# Reading the interface of a minibinder, mutant by mutant

The target is a bacterial DJ-1/PfpI domain-containing protein.

Target sequence: MAKALIFLATGYEEVEMLTVVDMLRRAGIDIDMVSVTKDPEVTGSHNITIKADVLFEDADLDQAQALILPGGIPGTPNLKAYTPLCEALKTFAKEGKLVAAVCAAPTVFSELGILKDKKATSYPSFEGKLDCAEYLQQPYVVDGNVITSRGMGTCIEFAGAIIAALKDDETAKQVKDAIVYQG

Starting binder: GVDSFAPDLDDDGREYLEHFDEMADLFRAGEAELIDSDVADRFFELAARRPSVGVQLFDRYSREEFGFDDDQMFDVWEAADAAAKNKEYIV

In silico complex, binder last:
């Protein structure tokens, strides 16, 4: 079973985070919500509190095949400030393991040098802030082991791309059909 | 101001917003490089202590008192983070 981790800092975008979790679990992917704080209960940018599955120190990084970042303000700055996660992201990217980020969160990858030779996207206002090879204005971008997407409104496409990478296109299509996605 | 925004706020919440107010004033004036590291450090300490309250105060105060949009809220938080010298607080 493929293993994925999605990371929650105070101020994460709740709908982006839960969309990824919900769709990956429908696909039969083992995904954990990981709190980077000292508290398993993490409040998002719109004041919705979700109990994460584990704290970062207990997350199964050795078994993980994908690290996933939701956006949000101040969630994205708070993820960027958490050094242990940033080190894991650099390791995964260097080893060719999947790293994915949506909305403001691709700026974390940019800061870490992960996007330097990659095509990427983000929330529109961050176009000038991404140190990437080519910025694309499309719902999501897959370039090797890096997946980026634009925001809450593209998060179903984002999760679909992650499912396709971890399983296959057929599974991603089946999940999109099951949730009645007509985009 | 902080008092008119939330007159029933406890001392920690008031201090949180007073520190934010100082940083946000400098940010809005284009003087983010002048943000005091002790002010930023204390802001993040208080943010980590009560993250649920901190998120609500940050969001409401930014929008209601400063008129910040999402991009400005992102940038002012980044400016505060850049000024902070103590990186032990995880929010």
């Amino acid at each position: 079973m493929a293993k994925a981790l999605i990371f929650l800092a105070t101020g994460y975008e709740e709908v982006e985070m839960l969309t990824v979790v919900d769709m990956l679990r429908r696909a039969g992917i083992d995904i954990d919500m990981v709190s980077v704080t000292k508290d398993p209960e993490v409040t998002g940018s719109h004041n919705i509190t979700i109990k994460a599955d584990v704290l970062f120190e207990d997350a199964d990084l050795d078994q993980a095949q994908a690290l996933i970042l939701p956006g949000g303000i101040p969630g994205t700055p708070n993820l960027k400030a958490y050094t242990p996660l940033c080190e894991a992201l650099k390791t995964f990217a260097k080893e060719g393991k999947l790293v994915a980020a949506v909305c403001a969160a691709p700026t974390v990858f940019s800061e870490l040098g992960i996007l330097k030779d990659k095509k990427a996207t983000s929330y529109p206002s961050f176009e000038g802030k991404l140190d990437c090879a080519e910025y694309l204005q499309q719902p999501y971008v897959v370039d090797g082991n890096v997946i980026t997407s634009r925001g809450m409104g593209t998060c179903i496409e984002f999760a679909g791309a992650i499912i396709a990478a971890l399983k296959d296109d057929e599974t991603a299509k089946q999940v999109k059909d099951a949730i009645v996605y007509q985009g | 101001g902080v008092d008119s925004f939330a007159p029933d706020l406890d001392d920690d919440g008031r201090e949180y917003l007073e520190h934010f107010d100082e940083m946000a004033d400098l940010f809005r004036a284009g003087e983010a490089e002048l943000i005091d590291s002790d002010v930023a450090d204390r802001f993040f300490e208080l943010a980590a202590r009560r993250p649920s309250v901190g998120v609500q105060l940050f969001d409401r105060y930014s929008r209601e008192e400063f008129g910040f949009d999402d991009d400005q809220m992102f940038d002012v938080w980044e400016a505060a983070d850049a000024a902070a010298k103590n990186k032990e607080y995880i929010v």

Nothing here comes from an assay: all structures and effects on binding are a model's predictions.

## Polar side chains on the binder's helices

Q: Relative to the starting design, would Q56R in helix 3 be expected to raise or lower binding?

A: Lower it, most likely by a lot. Binder Q56 rests against target N47, whereas the mutant cannot be placed on the target with confidence. Arginine's extra length and positive charge may both be awkward here.

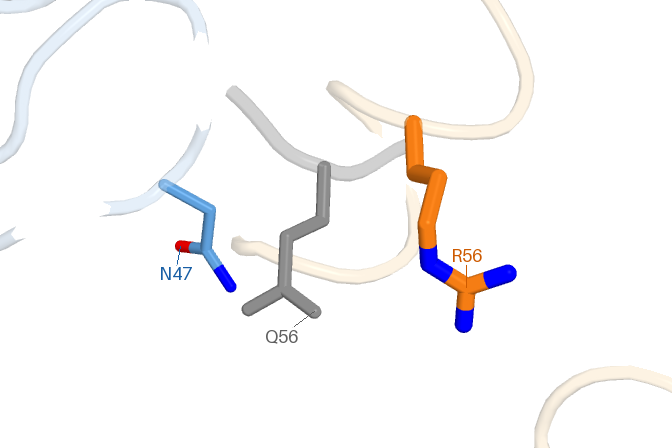
Q56R near target N47, overlaid on the earlier design's pose, with the old side chain gray, the new one orange and the target blue. Dashes in these pictures mark polar contacts in a single prediction; the text goes by what most predictions agree on, which may be fewer bonds.

Q: Is D71T in helix 4 enhancing, neutral or detrimental for predicted affinity?

A: Strongly enhancing. Aspartate and threonine both hydrogen-bond to target S125, and binder F74 loses its contact with target A104, so the contacts don't explain the gain. Perhaps an uncharged partner for S125 is easier to draw out of water. This becomes the best design so far, and D71T is carried forward.

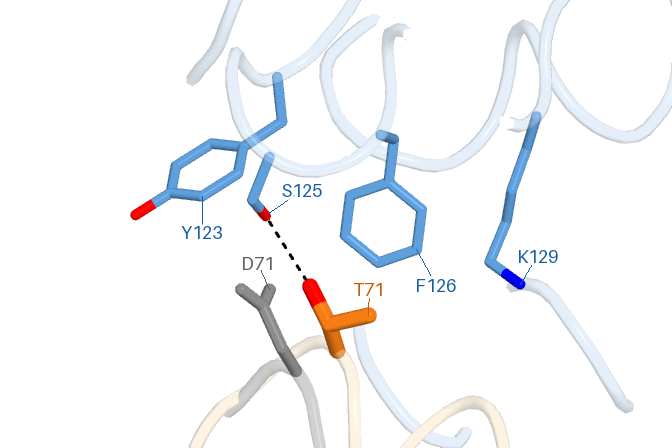
D71T with target Y123, S125, F126 and K129.

## Around the target's P74 and P77

Q: What's the predicted binding outcome of F58Y in helix 3?

A: A large reduction from the best design so far. Binder F58 lies against the nonpolar I73 and P74 of a target loop, while tyrosine finds no lasting contact. Binder P51 also leaves target T10, and binder S52 loses its hydrogen bond to target N47. The added hydroxyl probably suits this greasy patch poorly.

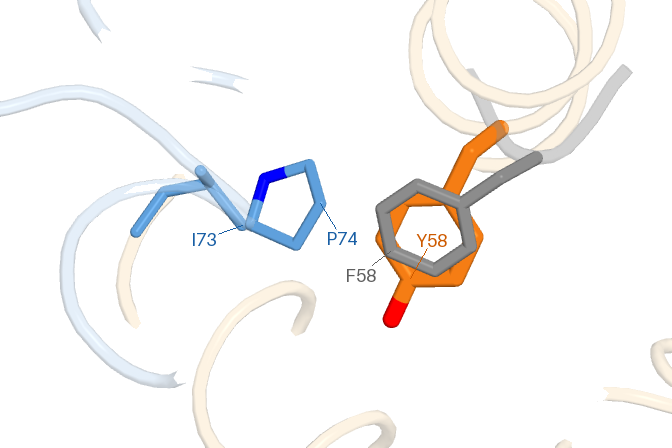
F58Y beside target I73 and P74.

Q: Does E78D in helix 4 raise modelled binding?

A: It doesn't; it lowers it sharply. Aspartate keeps glutamate's salt bridge to target K80 but, one carbon shorter, no longer touches target P77. Binder P51 and V91 also lose packing against target T10, and binder I90 against target Y82, though V91 gains target T37. Reach seems to matter as well as charge.

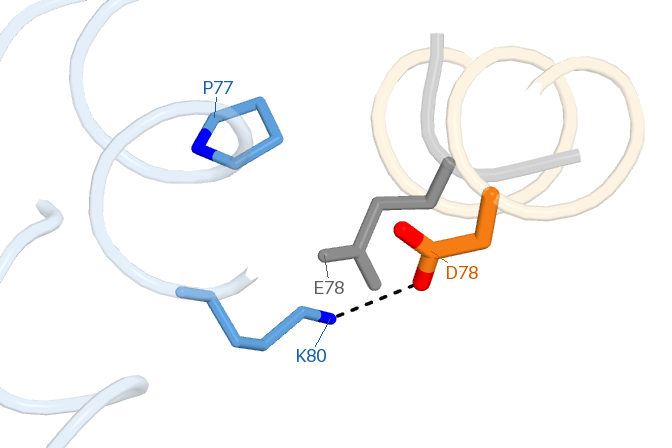
E78D with target P77 and K80.

Q: How is F58I expected to change binding?

A: It erodes it badly. Where the binder's phenylalanine covers target I73 and P74, isoleucine yields no reliable complex. Together with F58Y, this suggests that the site prefers a side chain that is both flat and wholly nonpolar.

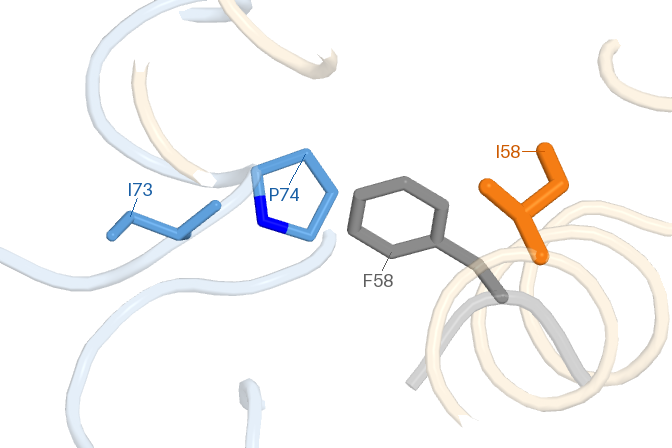
F58I overlaid on the earlier design's pose, with target I73 and P74.

## Along the binder's helices 3 and 4

Q: Against the best design so far, would V55H in helix 3 be expected to raise or lower binding?

A: Lower it, most likely, and steeply. Binder V55 fits against S45 in a target loop, and with histidine the binding arrangement becomes uncertain. A larger, polar ring may crowd a spot that suits compact valine.

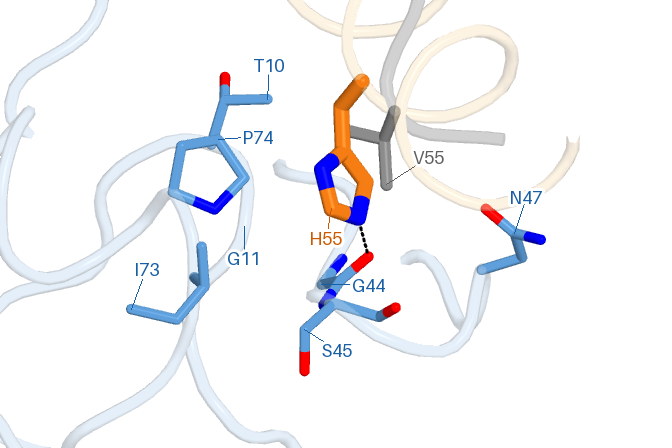
V55H among target residues including G44, S45, N47 and I73.

Q: How would you classify the computed effect of D70W, in helix 4, on affinity?

A: Severely detrimental. Binder D70 touches target I73, but the tryptophan mutant has no dependable placement. Although a nonpolar neighbor can favor an aromatic ring, there may be too little room for one this big.

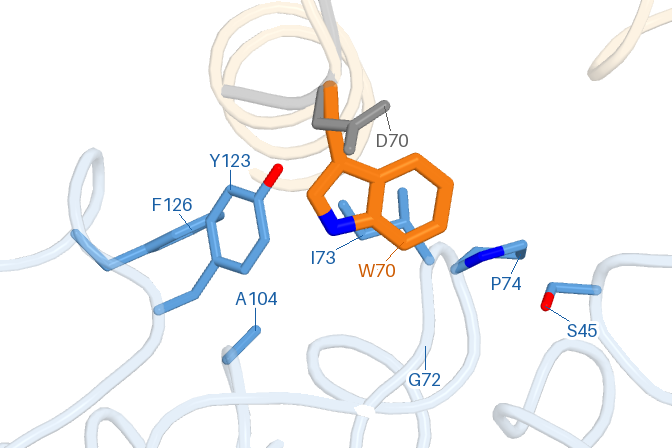
D70W overlaid on the earlier design's pose, near target I73, P74, Y123 and F126.

Q: What happens to predicted binding with S62A in helix 3?

A: It falls a long way. Binder S62 has no steady contact with the target, yet removing its hydroxyl leaves the docking in doubt. The contacts offer no explanation, though serine might support the binder's own shape.

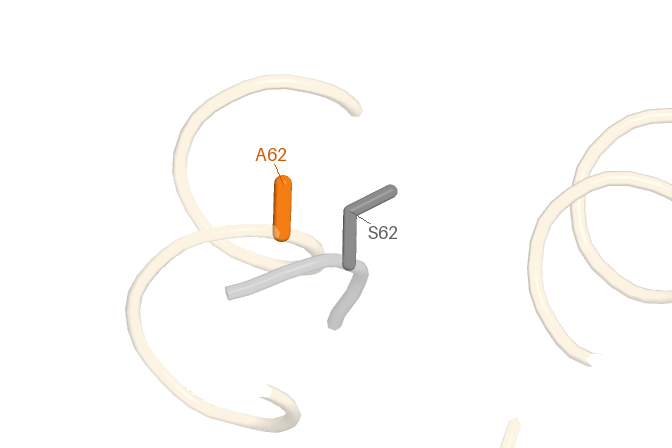
S62A, with no target residue close enough to be drawn.

Q: Is M73W in helix 4 predicted to raise binding?

A: No, to lower it greatly. Binder M73 only grazes target I73, and tryptophan gives no convincing bound structure. A rigid double ring may not fit where flexible methionine does.

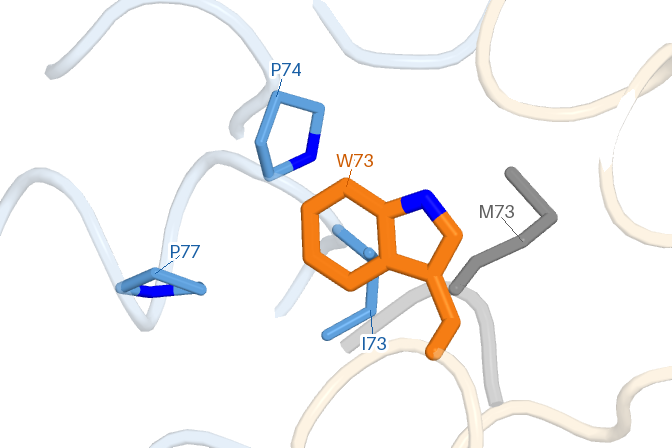
M73W with target I73, P74 and P77.

## The binder's C-terminal loop and helix 4

Q: How does V91S, at the end of the binder's chain, change computed binding?

A: It weakens it considerably. V91 forms a backbone-to-backbone hydrogen bond with target T10 and nestles against target T10 and N78. Serine holds none of these contacts, and binder P51 and I90 part from target T10 and Y82, respectively. It may be too small to keep the tail seated.

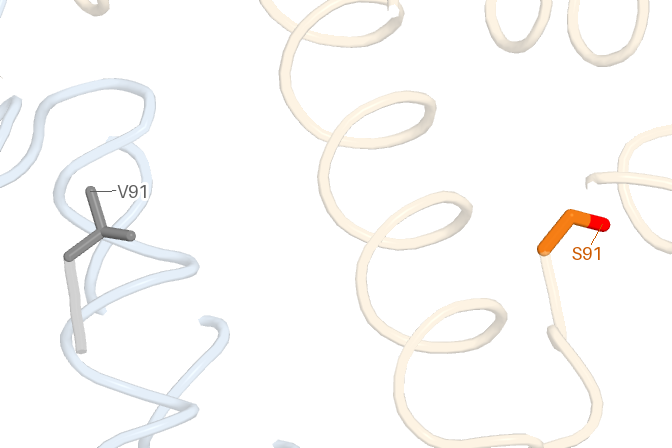
V91S, with the old binder overlaid on the new pose and no target residue near enough to draw.

Q: Would you expect D70E to raise or lower binding relative to the best design so far?

A: Lower it, most likely. Glutamate keeps aspartate's charge and its contact with target I73, and binder I90 even gains target K38. The contacts don't account for the decline.

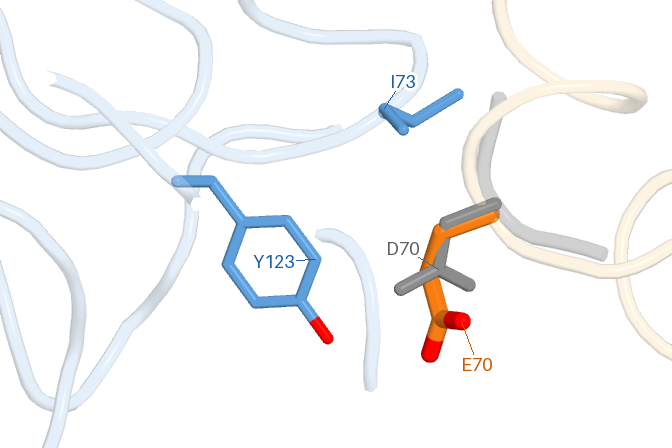
D70E beside target I73 and Y123.

Q: For modelled affinity, is D75Q in helix 4 enhancing, neutral or detrimental?

A: Highly detrimental. Binder D75 forms a salt bridge with K129 on a target helix. Glutamine can hydrogen-bond but has no charge to pair with lysine, which may be why this mutant finds no well-defined position on the target.

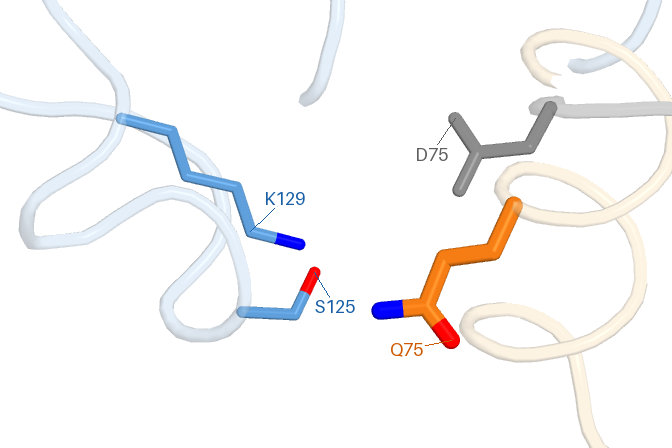
D75Q with target S125 and K129.

Q: What binding outcome is predicted for D70L?

A: A reduction. Leucine keeps the contact with target I73 and adds target Y123 and F126. Elsewhere, however, binder Q56 loses a hydrogen bond to target N47, and binder W77 and E78 lose packing against target N78 and P77, respectively. The local gain may disturb the wider fit. Since tryptophan and glutamate also fare worse, the position seems to favor short aspartate.

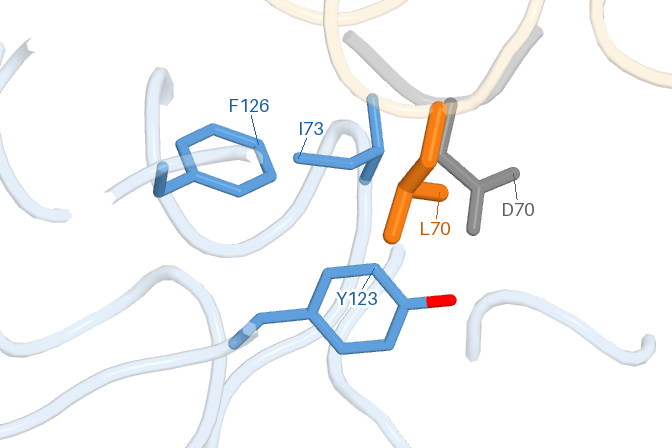
D70L with target I73, Y123 and F126.

Q: Does D75T raise computed binding?

A: It doesn't; binding drops far below that of the best design so far. Threonine cannot reproduce the salt bridge to target K129, and no trustworthy complex emerges. Both neutral replacements point to a need for the charge. Notice that the same aspartate-to-threonine mutation helps at binder position 71, where the partner is an uncharged serine.

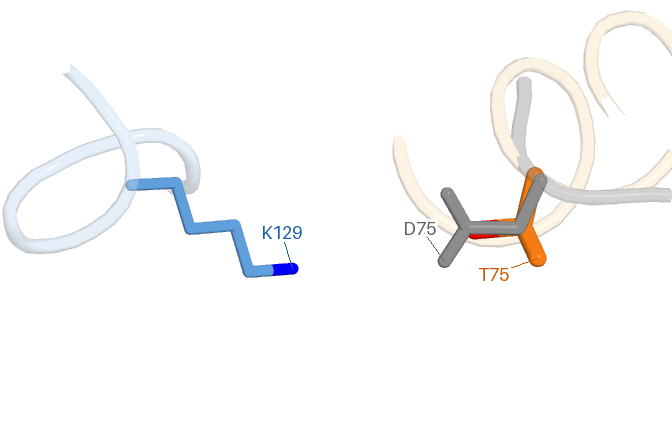
D75T beside target K129.

Q: Briefly, how is I90V in the binder's terminal loop expected to change binding?

A: It erodes it heavily. I90 leans on target Y82, and with valine the model cannot settle where the binder sits. Losing one carbon may loosen the tail, although that single contact hardly explains so large an effect.

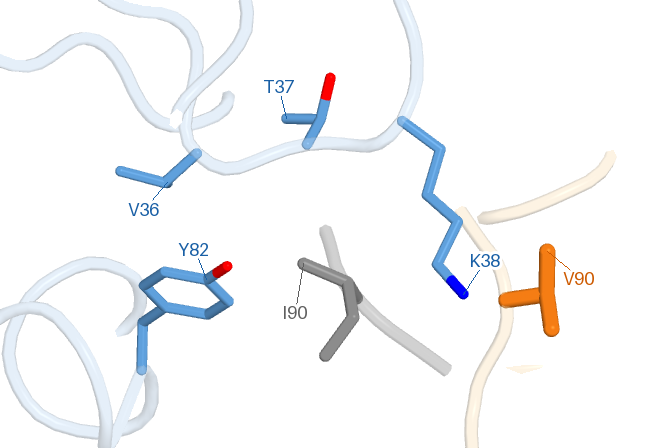
I90V overlaid on the earlier design's pose, with target V36, T37, K38 and Y82.

Q: Relative to the best design so far, would D81Q in helix 4 be expected to raise or lower binding?

A: Raise it, most likely. Binder D81 merely brushes target A81. Glutamine lies against target P77, hydrogen-bonds to its backbone and also hydrogen-bonds to target N78. It is longer than aspartate and can donate hydrogen bonds, which probably explains the gain. This comes despite the loss of three binder-to-target interactions: P51 with T10, V91 with N78, and the hydrogen bond from Q56 to N47. D71T+D81Q is now the best design so far and is carried forward.

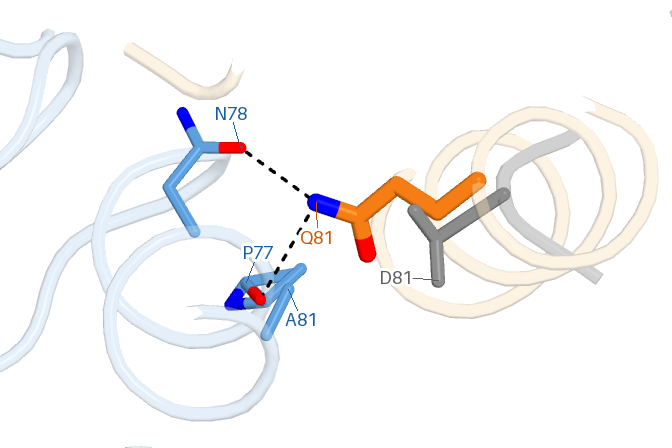
D81Q with target P77, N78 and A81.

Q: Is M73L enhancing, neutral or detrimental for predicted affinity?

A: About neutral. Leucine skims target I73 as methionine does, while binder F58 and D70 lose their contacts with it. Set beside M73W, this suggests that the position tolerates a medium-sized nonpolar side chain. The mutation is not kept.

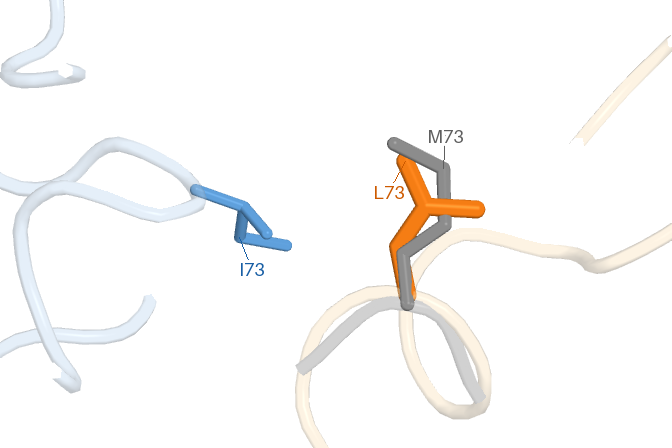
M73L beside target I73.

Q: What's the modelled binding outcome of V91E?

A: No meaningful shift, so valine stays. Glutamate gives up the backbone hydrogen bond and packing with target T10 and rests on target N78 instead. The T10 contacts therefore appear replaceable. Unlike serine, glutamate still touches the target, which may explain the difference, though V91S is assessed without D81Q.

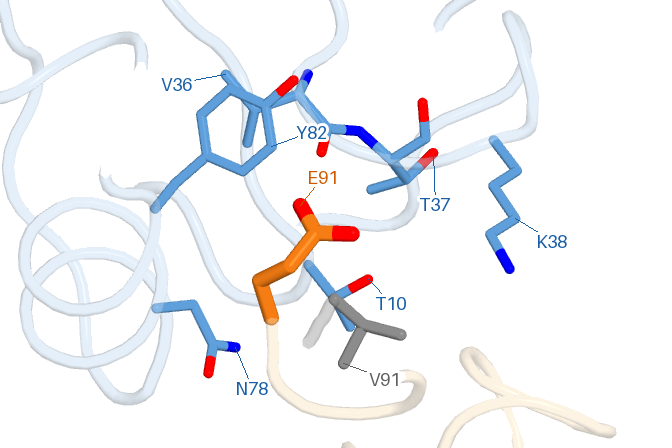
V91E among target residues including T10, K38 and N78.

## The interface as a whole

The best design overall is D71T+D81Q, predicted to bind far better than the start and modelled with a confident interface.

Final binder: GVDSFAPDLDDDGREYLEHFDEMADLFRAGEAELIDSDVADRFFELAARRPSVGVQLFDRYSREEFGFDDTQMFDVWEAAQAAAKNKEYIV

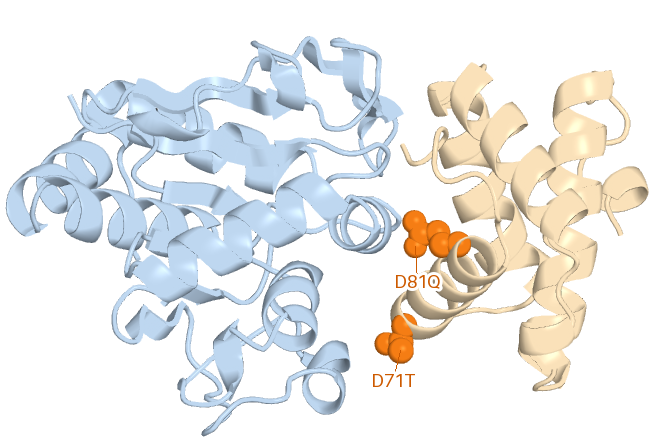
The final complex, with the target pale blue, the binder pale orange and the side chains changed by D71T+D81Q as orange spheres.

What does this target want from a binder? The predictions favor aromatic cover over the target's stretch from I73 to N78. Binder F58 meets target I73 and P74; binder F74 spans target I73, T76, P77, F126 and K129; and binder W77 lies over target P74, P77 and N78, hydrogen-bonding to the last. F74 and W77 are never mutated, so their importance is inferred from contacts alone.

Around that core, the predictions favor acids facing the target's lysines: D75 for K129 and the longer E78 for K80, with the untested E88 also pairing with K38. Neutral hydrogen-bonding side chains do better than aspartate at two other binder positions, with T71 facing target S125 and Q81 reaching target P77 and N78. They also favor keeping the binder's compact V55 against target S45, Q56 against target N47 and short D70 against target I73, along with S62 and I90, which now rests on target A81. Binder position 73 accepts methionine or leucine, and position 91 valine or glutamate.

The changes to avoid in the binder, by these predictions, are added bulk at 55, 56, 70 or 73, tyrosine or isoleucine at 58, loss of the charge at 75, and smaller side chains at 62, 78, 90 or 91.